# Fitting a nanobody to a Rickettsia integrase domain

How does a binder cover a surface where oily and charged side chains lie side by side? Burying the oily ones is favorable, but a charge stripped of water needs a new partner. That is the problem posed by this site on the integrase DNA-binding domain-containing protein of Rickettsia felis.

Target sequence: MRKQPLYFNFTKNNLLKIEPPREKRTLYKDTKEKGLVLIVSYGGSKTFYLAQMVKDEYKRIKLGRFPDLPVEEARLMSTPVEK

Starting nanobody: QVQLAETGGGLVQPGGARTLSCAASESSFPIPIMGWYRQAPGKPRELVAEIFLYGSTDYGDSLKGRFTISRDNAANTVNLQMNNLAPEDTALYYCNAIEVLRRRVRNYWGQGTQVTVSS

Folding the sequences together gives this model.
Amino acid sequence: MRKQPLYFNFTKNNLLKIEPPREKRTLYKDTKEKGLVLIVSYGGSKTFYLAQMVKDEYKRIKLGRFPDLPVEEARLMSTPVEK
Amino acid sequence: QVQLAETGGGLVQPGGARTLSCAASESSFPIPIMGWYRQAPGKPRELVAEIFLYGSTDYGDSLKGRFTISRDNAANTVNLQMNNLAPEDTALYYCNAIEVLRRRVRNYWGQGTQVTVSS
């Protein structure tokens, strides 16, 4: 059994290599874009979320499915506006 | 600011069909997440369907199979095809749109369109 680290650089090739979990969904976090999360279900669906603090609660907003939503687009949705 | 215009509500007989439509205006780009929620009297608002920019969909647990969501990105329009309607589908149906850009999340709701299923 090969396990992908929970934190890694989200590239198309790295995300394609993720195999469906056997029992529980698995949550991965992008090292390049803080707050970008991928949840992989038993069925193998790979869904991007933006995780962020809203009014003192962590919330996740569903962004779309890999590979339909490209990694670069998911990162763009998740990148903070410059201050 | 995005504005949502819902159409297609009204009275329908049991077993009937209806298409709800929602058009988003005052947005210069396709909205990443659009969908429909509904609220029956005395009940909490619940997800009916949502559709993402590139076409993936999710449906409420008890509604899959009878309802189909689709979108037209050029028109910024989302549609909900409802088939085999039953009295328990009677509710105020709300269009929902979520803009996500650069970690800014803006959530928009329509005023709602009533669907009433009765003979």
């Amino acid at each position: 059994m090969r396990k992908q680290p929970l934190y890694f650089n989200f590239t198309k090739n790295n995300l394609l290599k993720i195999e469906p979990p056997r029992e529980k969904r698995t949550l991965y976090k992008d090292t390049k874009e803080k707050g970008l999360v991928l949840i992989v279900s038993y069925g193998g669906s790979k869904t991007f979320y933006l995780a962020q603090m809203v009014k003192d609660e962590y919330k996740r907003i569903k962004l779309g499915r890999f590979p339909d939503l490209p990694v670069e687009e998911a990162r763009l949705m998740s990148t903070p506006v410059e201050k | 600011q995005v504005q949502l215009a819902e159409t297609g509500g009204g009275l329908v007989q049991p077993g009937g069909a209806r298409t709800l439509s929602c058009a988003a205006s005052e947005s210069s780009f396709p909205i990443p997440i659009m969908g429909w929620y509904r609220q029956a009297p005395g009940k909490p608002r619940e997800l009916v369907a949502e559709i993402f920019l590139y076409g993936s969909t999710d449906y409420g647990d008890s509604l899959k199979g009878r309802f189909t969501i689709s979108r037209d990105n050029a028109a910024n329009t989302v549609n909900l095809q409802m088939n085999n309607l039953a009295p328990e589908d009677t509710a105020l149906y709300y269009c929902n749109a979520i803009e996500v850009l650069r970690r800014r999340v803006r959530n928009y709701w329509g005023q709602g369109t009533q669907v009433t299923v009765s003979s």

All structures here are computed rather than measured, so every effect on binding is a prediction. Each round mutates the best nanobody so far, called the reference. Numbering runs sequentially along each chain and follows no antibody scheme.

## Round 1: P32N

Gain, loss or no change from P32N in CDR1?

Result: Essentially no predicted change. Asparagine frees the backbone from proline's ring and adds a polar amide, but neither version has a reliable placement on the target. The starting design remains the reference.

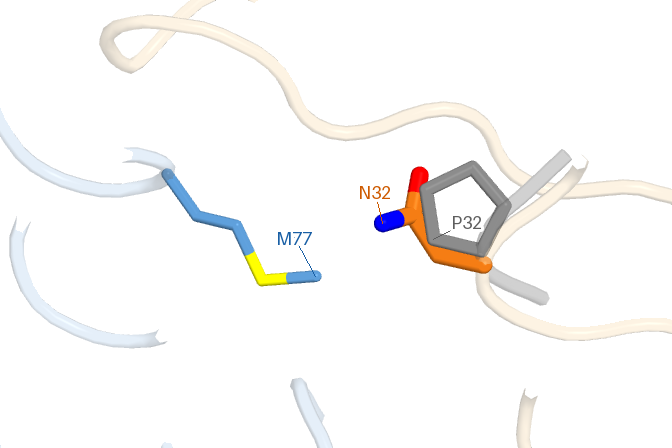
P32N near target M77, with the old side chain gray, the new one orange and the target's residues blue. Dashes in these pictures mark polar contacts in a single prediction; the text follows the consensus of the predictions, so the two can differ.

## Round 2: R102K

Would R102K in CDR3 make a stronger or a weaker candidate?

Result: Weaker, the prediction suggests. Lysine keeps the charge but offers fewer hydrogen-bond donors than arginine. Without a dependable pose, the loss cannot be traced to a contact.

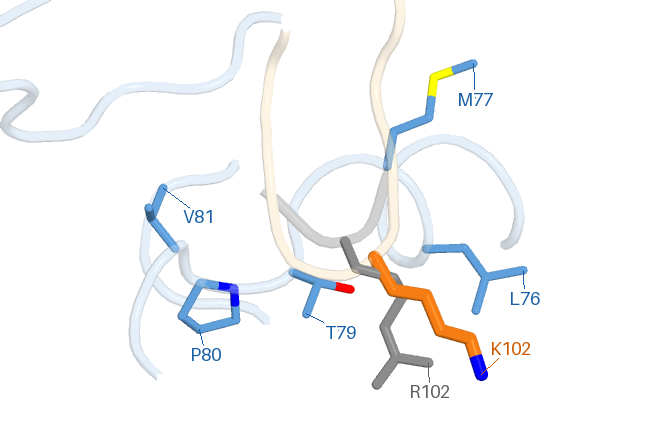
R102K beside target L76, M77, T79, P80 and V81.

## Round 3: S56N

Would S56N in CDR2 outcompete the reference?

Result: No, it is expected to lose. A small hydroxyl gives way to a larger amide, but no settled interface shows why that hurts.

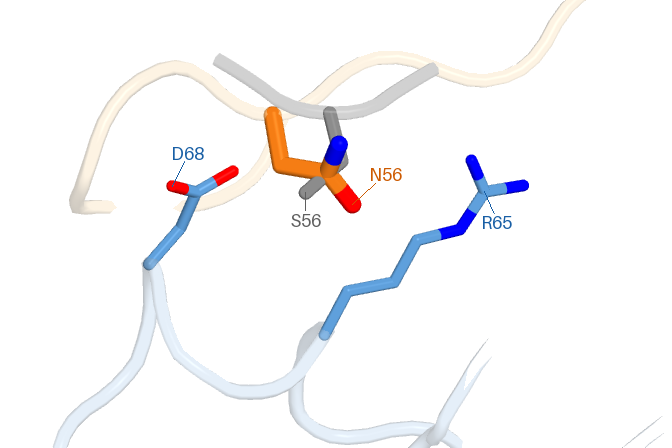
S56N with target R65 and D68.

## Round 4: I33T, V100I, R102K

Frankly, is I33T in CDR1, with V100I and R102K in CDR3, bad news for binding?

Result: Yes, predicted binding suffers, and the pose stays uncertain. R102K is unfavorable alone, so the polar threonine and larger isoleucine cannot be judged separately.

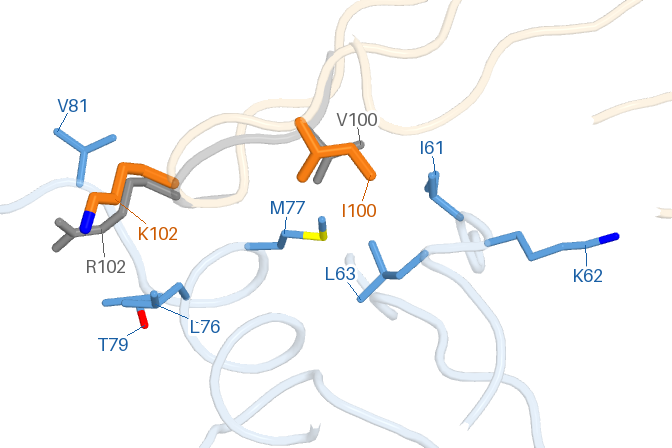
R102K and V100I amid target residues including I61, L63, M77 and V81.

## Round 5: D58Q, R102Q, V105N

Gain, loss or no change from D58Q in CDR2 plus R102Q and V105N in CDR3?

Result: A computed loss. Neutral amides replace an acid, a base and a hydrophobic side chain, with no trustworthy contacts to say which matters.

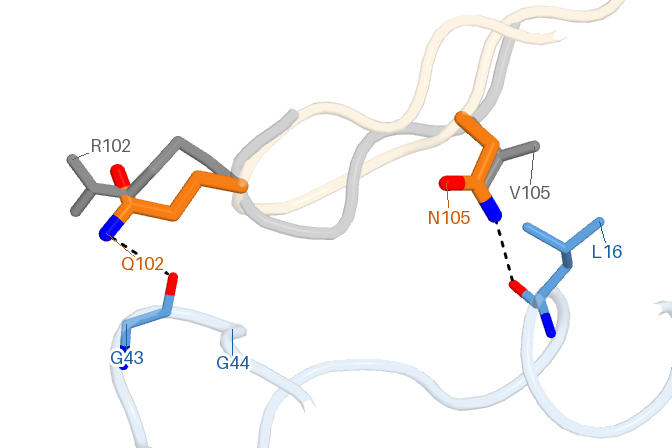
R102Q and V105N near target L16, G43 and G44, with the old binder laid onto the new pose.

## Round 6: R103M

Is the CDR3 mutant R103M a stronger or a weaker candidate?

Result: Weaker, as modelled. Methionine is long and flexible but lacks arginine's charged tip. That tip may matter, though neither design docks clearly enough to show how.

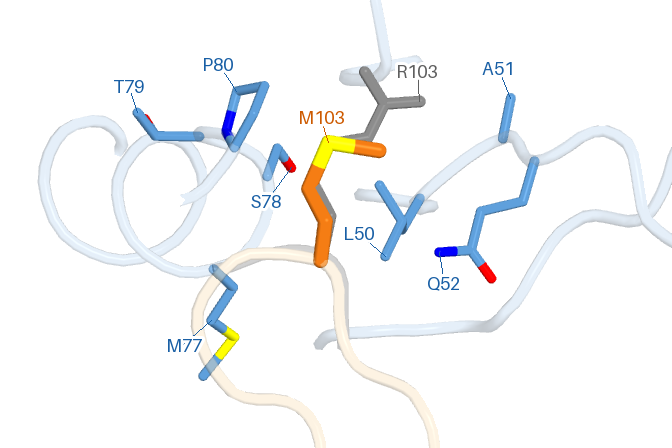
R103M among target L50 to Q52 and M77 to P80.

## Round 7: E50K, R102F, R103W

Would E50K in CDR2, with R102F and R103W in CDR3, outcompete the reference?

Result: No, it is predicted to lose. One charge reverses and two arginines become aromatic, but the placement remains unresolved, as does the cause. The starting design stays.

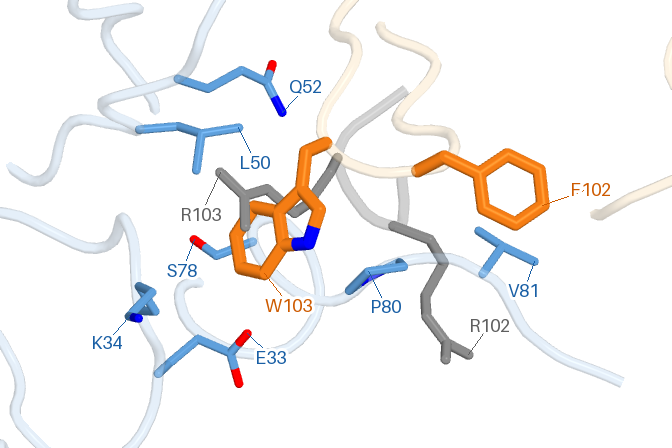
R103W and R102F near target residues including K34, L50, Q52 and P80.

## Round 8: P32N, I98V, L101Y

Honestly, is P32N in CDR1, with I98V and L101Y in CDR3, bad news?

Result: No, good news: predicted binding rises, and all three mutations pass into the new reference. A defined pose emerges, in which binder N32 rests against target M77, binder Y101 just grazes that methionine, and binder V98 makes no lasting contact.

P32N alone is neutral, so the gain seems to need at least one CDR3 mutation. These sparse contacts hardly explain it; a change in loop shape is one possibility.

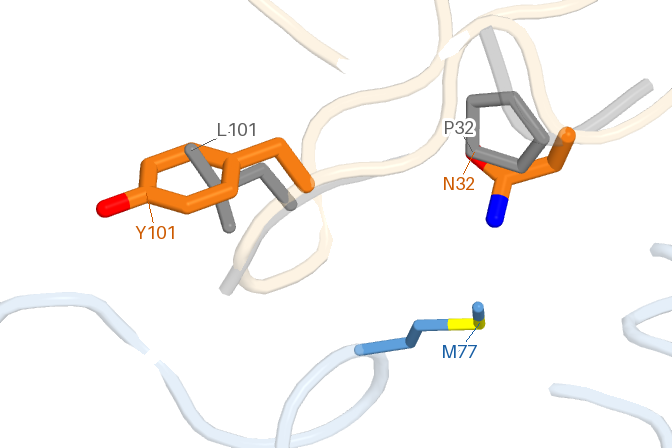
P32N and L101Y around target M77.

## Round 9: D58P, R102Y, R103F

Gain, loss or no change from D58P in CDR2 plus R102Y and R103F in CDR3?

Result: A large predicted loss, and the defined pose disappears. In the reference, binder D58 forms salt bridges with target K62 and R65. Binder R102 lies against target L76, T79, P80 and V81, hydrogen-bonding to the backbone of T79 and P80. Binder R103 presses on target L50 and S78 to P80, bonding to the backbone of K34 and S78. Both arginines also pair their main chains with that of target M77.

Aromatic rings probably cannot reproduce arginine's reach and hydrogen bonding, and proline cannot form a salt bridge. Each mutation's share is unknown.

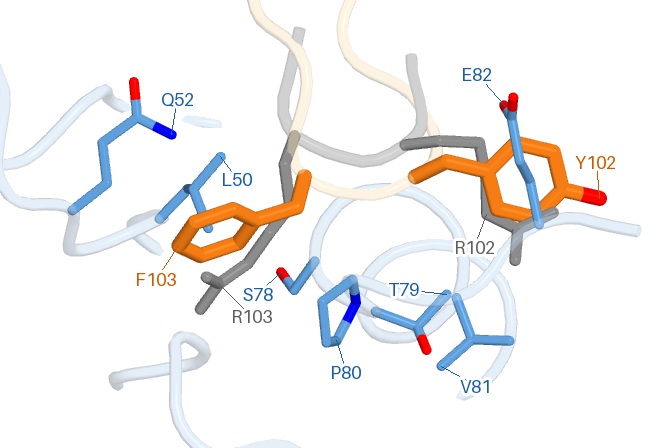
R103F and R102Y with target L50, Q52 and S78 to E82.

## Round 10: S28D

Would S28D in CDR1 make a stronger or a weaker candidate?

Result: Neither; it is modelled as about equivalent. Neither serine nor aspartate steadily touches the target, which may be why the added charge is tolerated. The reference keeps S28.

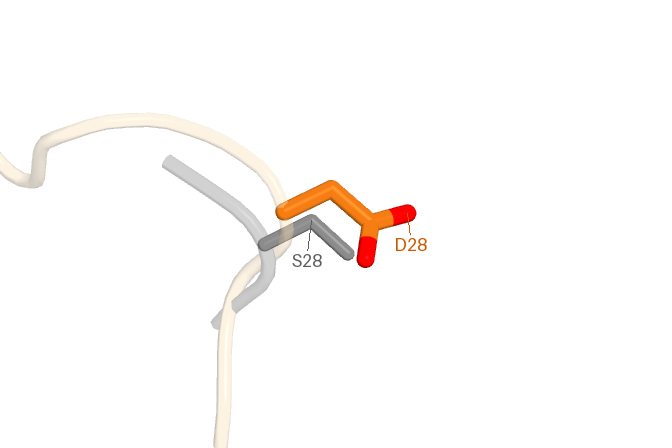
S28D, with no target residue close enough to draw.

## Round 11: D58Q

Would D58Q in CDR2 outcompete the reference?

Result: No, it is expected to lose by a wide margin. Glutamine can hydrogen-bond but cannot replace aspartate's salt bridges to target K62 and R65, and the pose becomes uncertain. This single mutation suggests that the charge pairing anchors the nanobody.

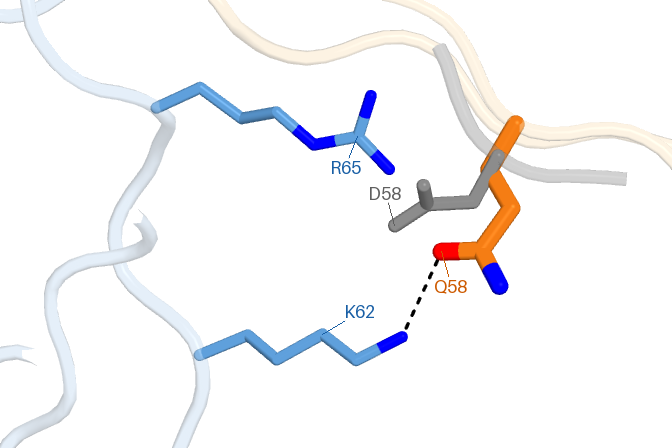
D58Q beside target K62 and R65.

## Round 12: F52L, Y54H, R102H

Plainly put, are F52L and Y54H in CDR2, with R102H in CDR3, bad news?

Result: Yes, predicted binding suffers badly, and no reliable placement remains. In the reference, binder F52 covers target K62, L63 and G64, while binder Y54 leans on target D68, L69 and P70. Smaller side chains may cover these stretches poorly, and histidine probably cannot reach the backbone partners of binder R102. The three effects cannot be separated.

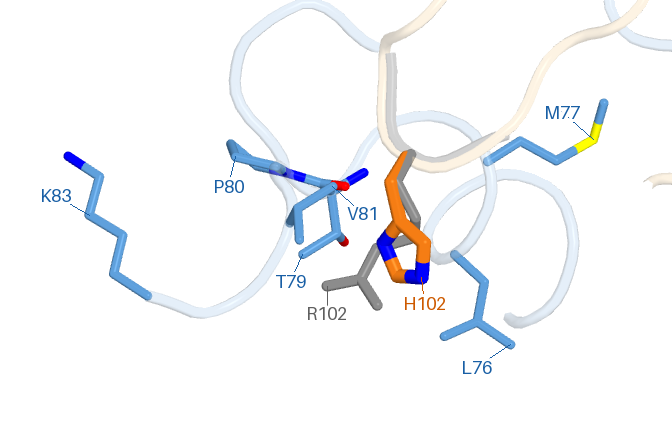
R102H near target L76, M77, T79 to V81 and K83.

## Round 13: D58T

Gain, loss or no change from D58T in CDR2?

Result: A predicted loss, again without a settled pose. Threonine is short and polar but uncharged, so giving up the salt bridges to target K62 and R65 is the likely cost.

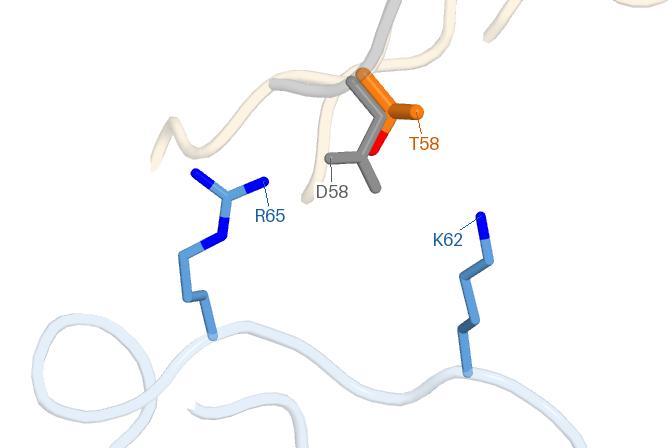
D58T with target K62 and R65.

## Round 14: D58E

Is the CDR2 mutant D58E a stronger or a weaker candidate?

Result: Weaker, by prediction. Glutamate preserves the salt bridges to target K62 and R65. However, binder I33 no longer touches target K62, and the backbone of binder T57 loses its hydrogen bond to target R65. The extra methylene may nudge these partners apart, implying that length matters alongside charge.

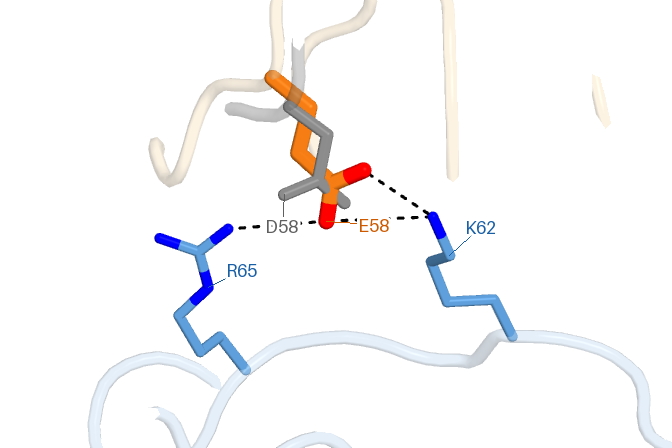
D58E next to target K62 and R65.

## Round 15: N32L, I33V, F52A

Would N32L and I33V in CDR1, with F52A in CDR2, outcompete the reference?

Result: No, it is predicted to fall far behind, with no clear pose. In the reference, binder N32 meets target M77, and binder I33 and F52 both meet target K62. Losing the ring may leave a gap, and leucine lacks asparagine's polarity, but no single mutation can be blamed.

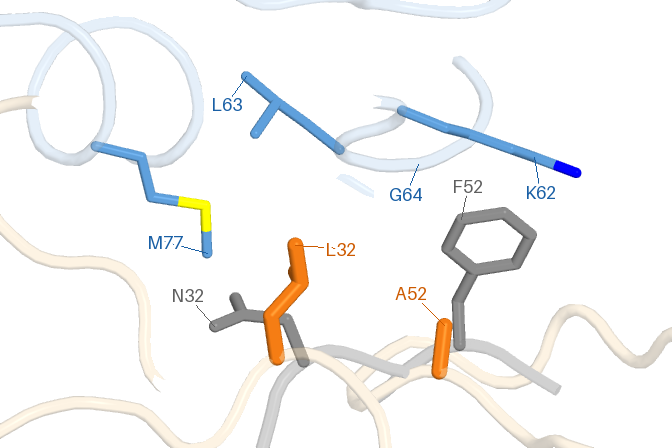
N32L and F52A with target K62, L63, G64 and M77.

## Round 16: S28D, N32P, Y101L

Frankly, are S28D and N32P in CDR1, with Y101L in CDR3, bad news?

Result: Yes, computed binding drops sharply and the pose is lost. Binder N32 and Y101, both adjoining target M77, revert to their starting identities. Since S28D alone is neutral, one or both reversions probably cause the drop, and I98V appears insufficient without N32 and Y101. The reference stands.

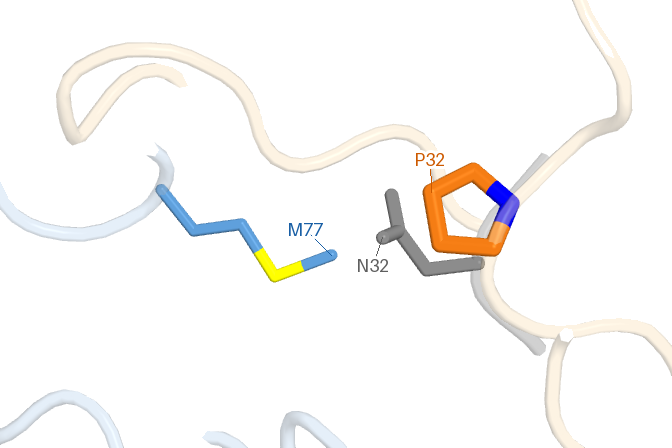
N32P beside target M77.

## Round 17: I33S

Gain, loss or no change from I33S in CDR1?

Result: A large predicted gain, making this the new reference. Isoleucine rests on target K62, whereas serine has no steady target contact. The new interactions arise elsewhere: binder Y54 now touches and hydrogen-bonds to target E73, and binder R103 adds a hydrogen bond to target Q52. Removing a bulky, branched side chain may let the other loops seat more closely.

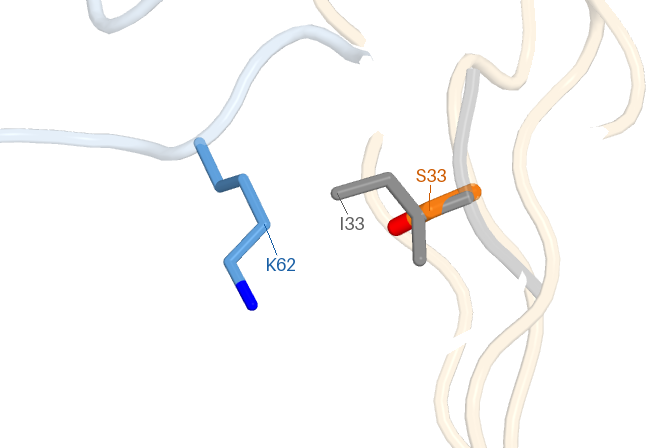
I33S near target K62.

## The resulting design

The best design comes from round 17 and carries P32N, I33S, I98V and L101Y. It has a confidently modelled interface and is predicted to bind far better than the start.

Final sequence: QVQLAETGGGLVQPGGARTLSCAASESSFPINSMGWYRQAPGKPRELVAEIFLYGSTDYGDSLKGRFTISRDNAANTVNLQMNNLAPEDTALYYCNAVEVYRRRVRNYWGQGTQVTVSS

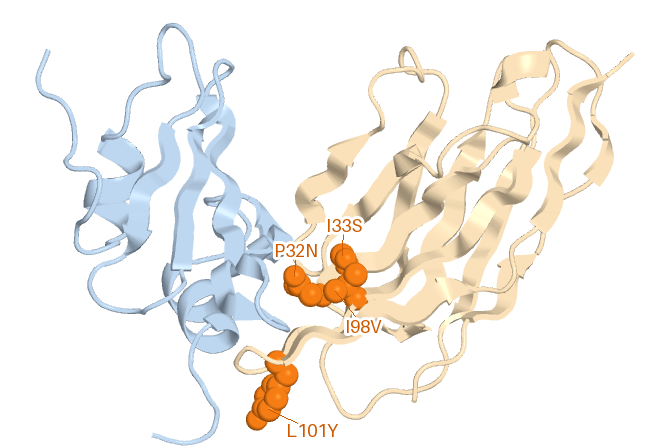
The whole final complex, with the target pale blue, the binder pale orange and side chains that differ from the start as orange spheres.

## What does this target want from a binder?

In CDR2, the predictions favor a short acid at binder position 58, facing target K62 and R65; glutamine, threonine and even glutamate fare worse. Binder E50 also pairs with target K62, while binder S56 and T57 hydrogen-bond to target R65. Large aromatics at binder positions 52 and 54 cover the neighboring surface, though they are varied only in combinations.

In CDR3, the predictions favor arginines at 102 and 103, which combine packing with hydrogen bonds to the target's backbone. Binder V100 adds hydrophobic contact with target L63 and M77, as binder V105 does with target I61.

In CDR1, they favor a small serine at 33, together with asparagine at 32, which in the final design touches target M77 and bonds to the backbone of target L63. The support for binder N32 comes in the company of V98 and Y101.

The changes to avoid, on these predictions, are neutralizing or lengthening binder D58, replacing its CDR3 arginines at 102 and 103, and restoring the bulky isoleucine at 33 merely because it touches the target.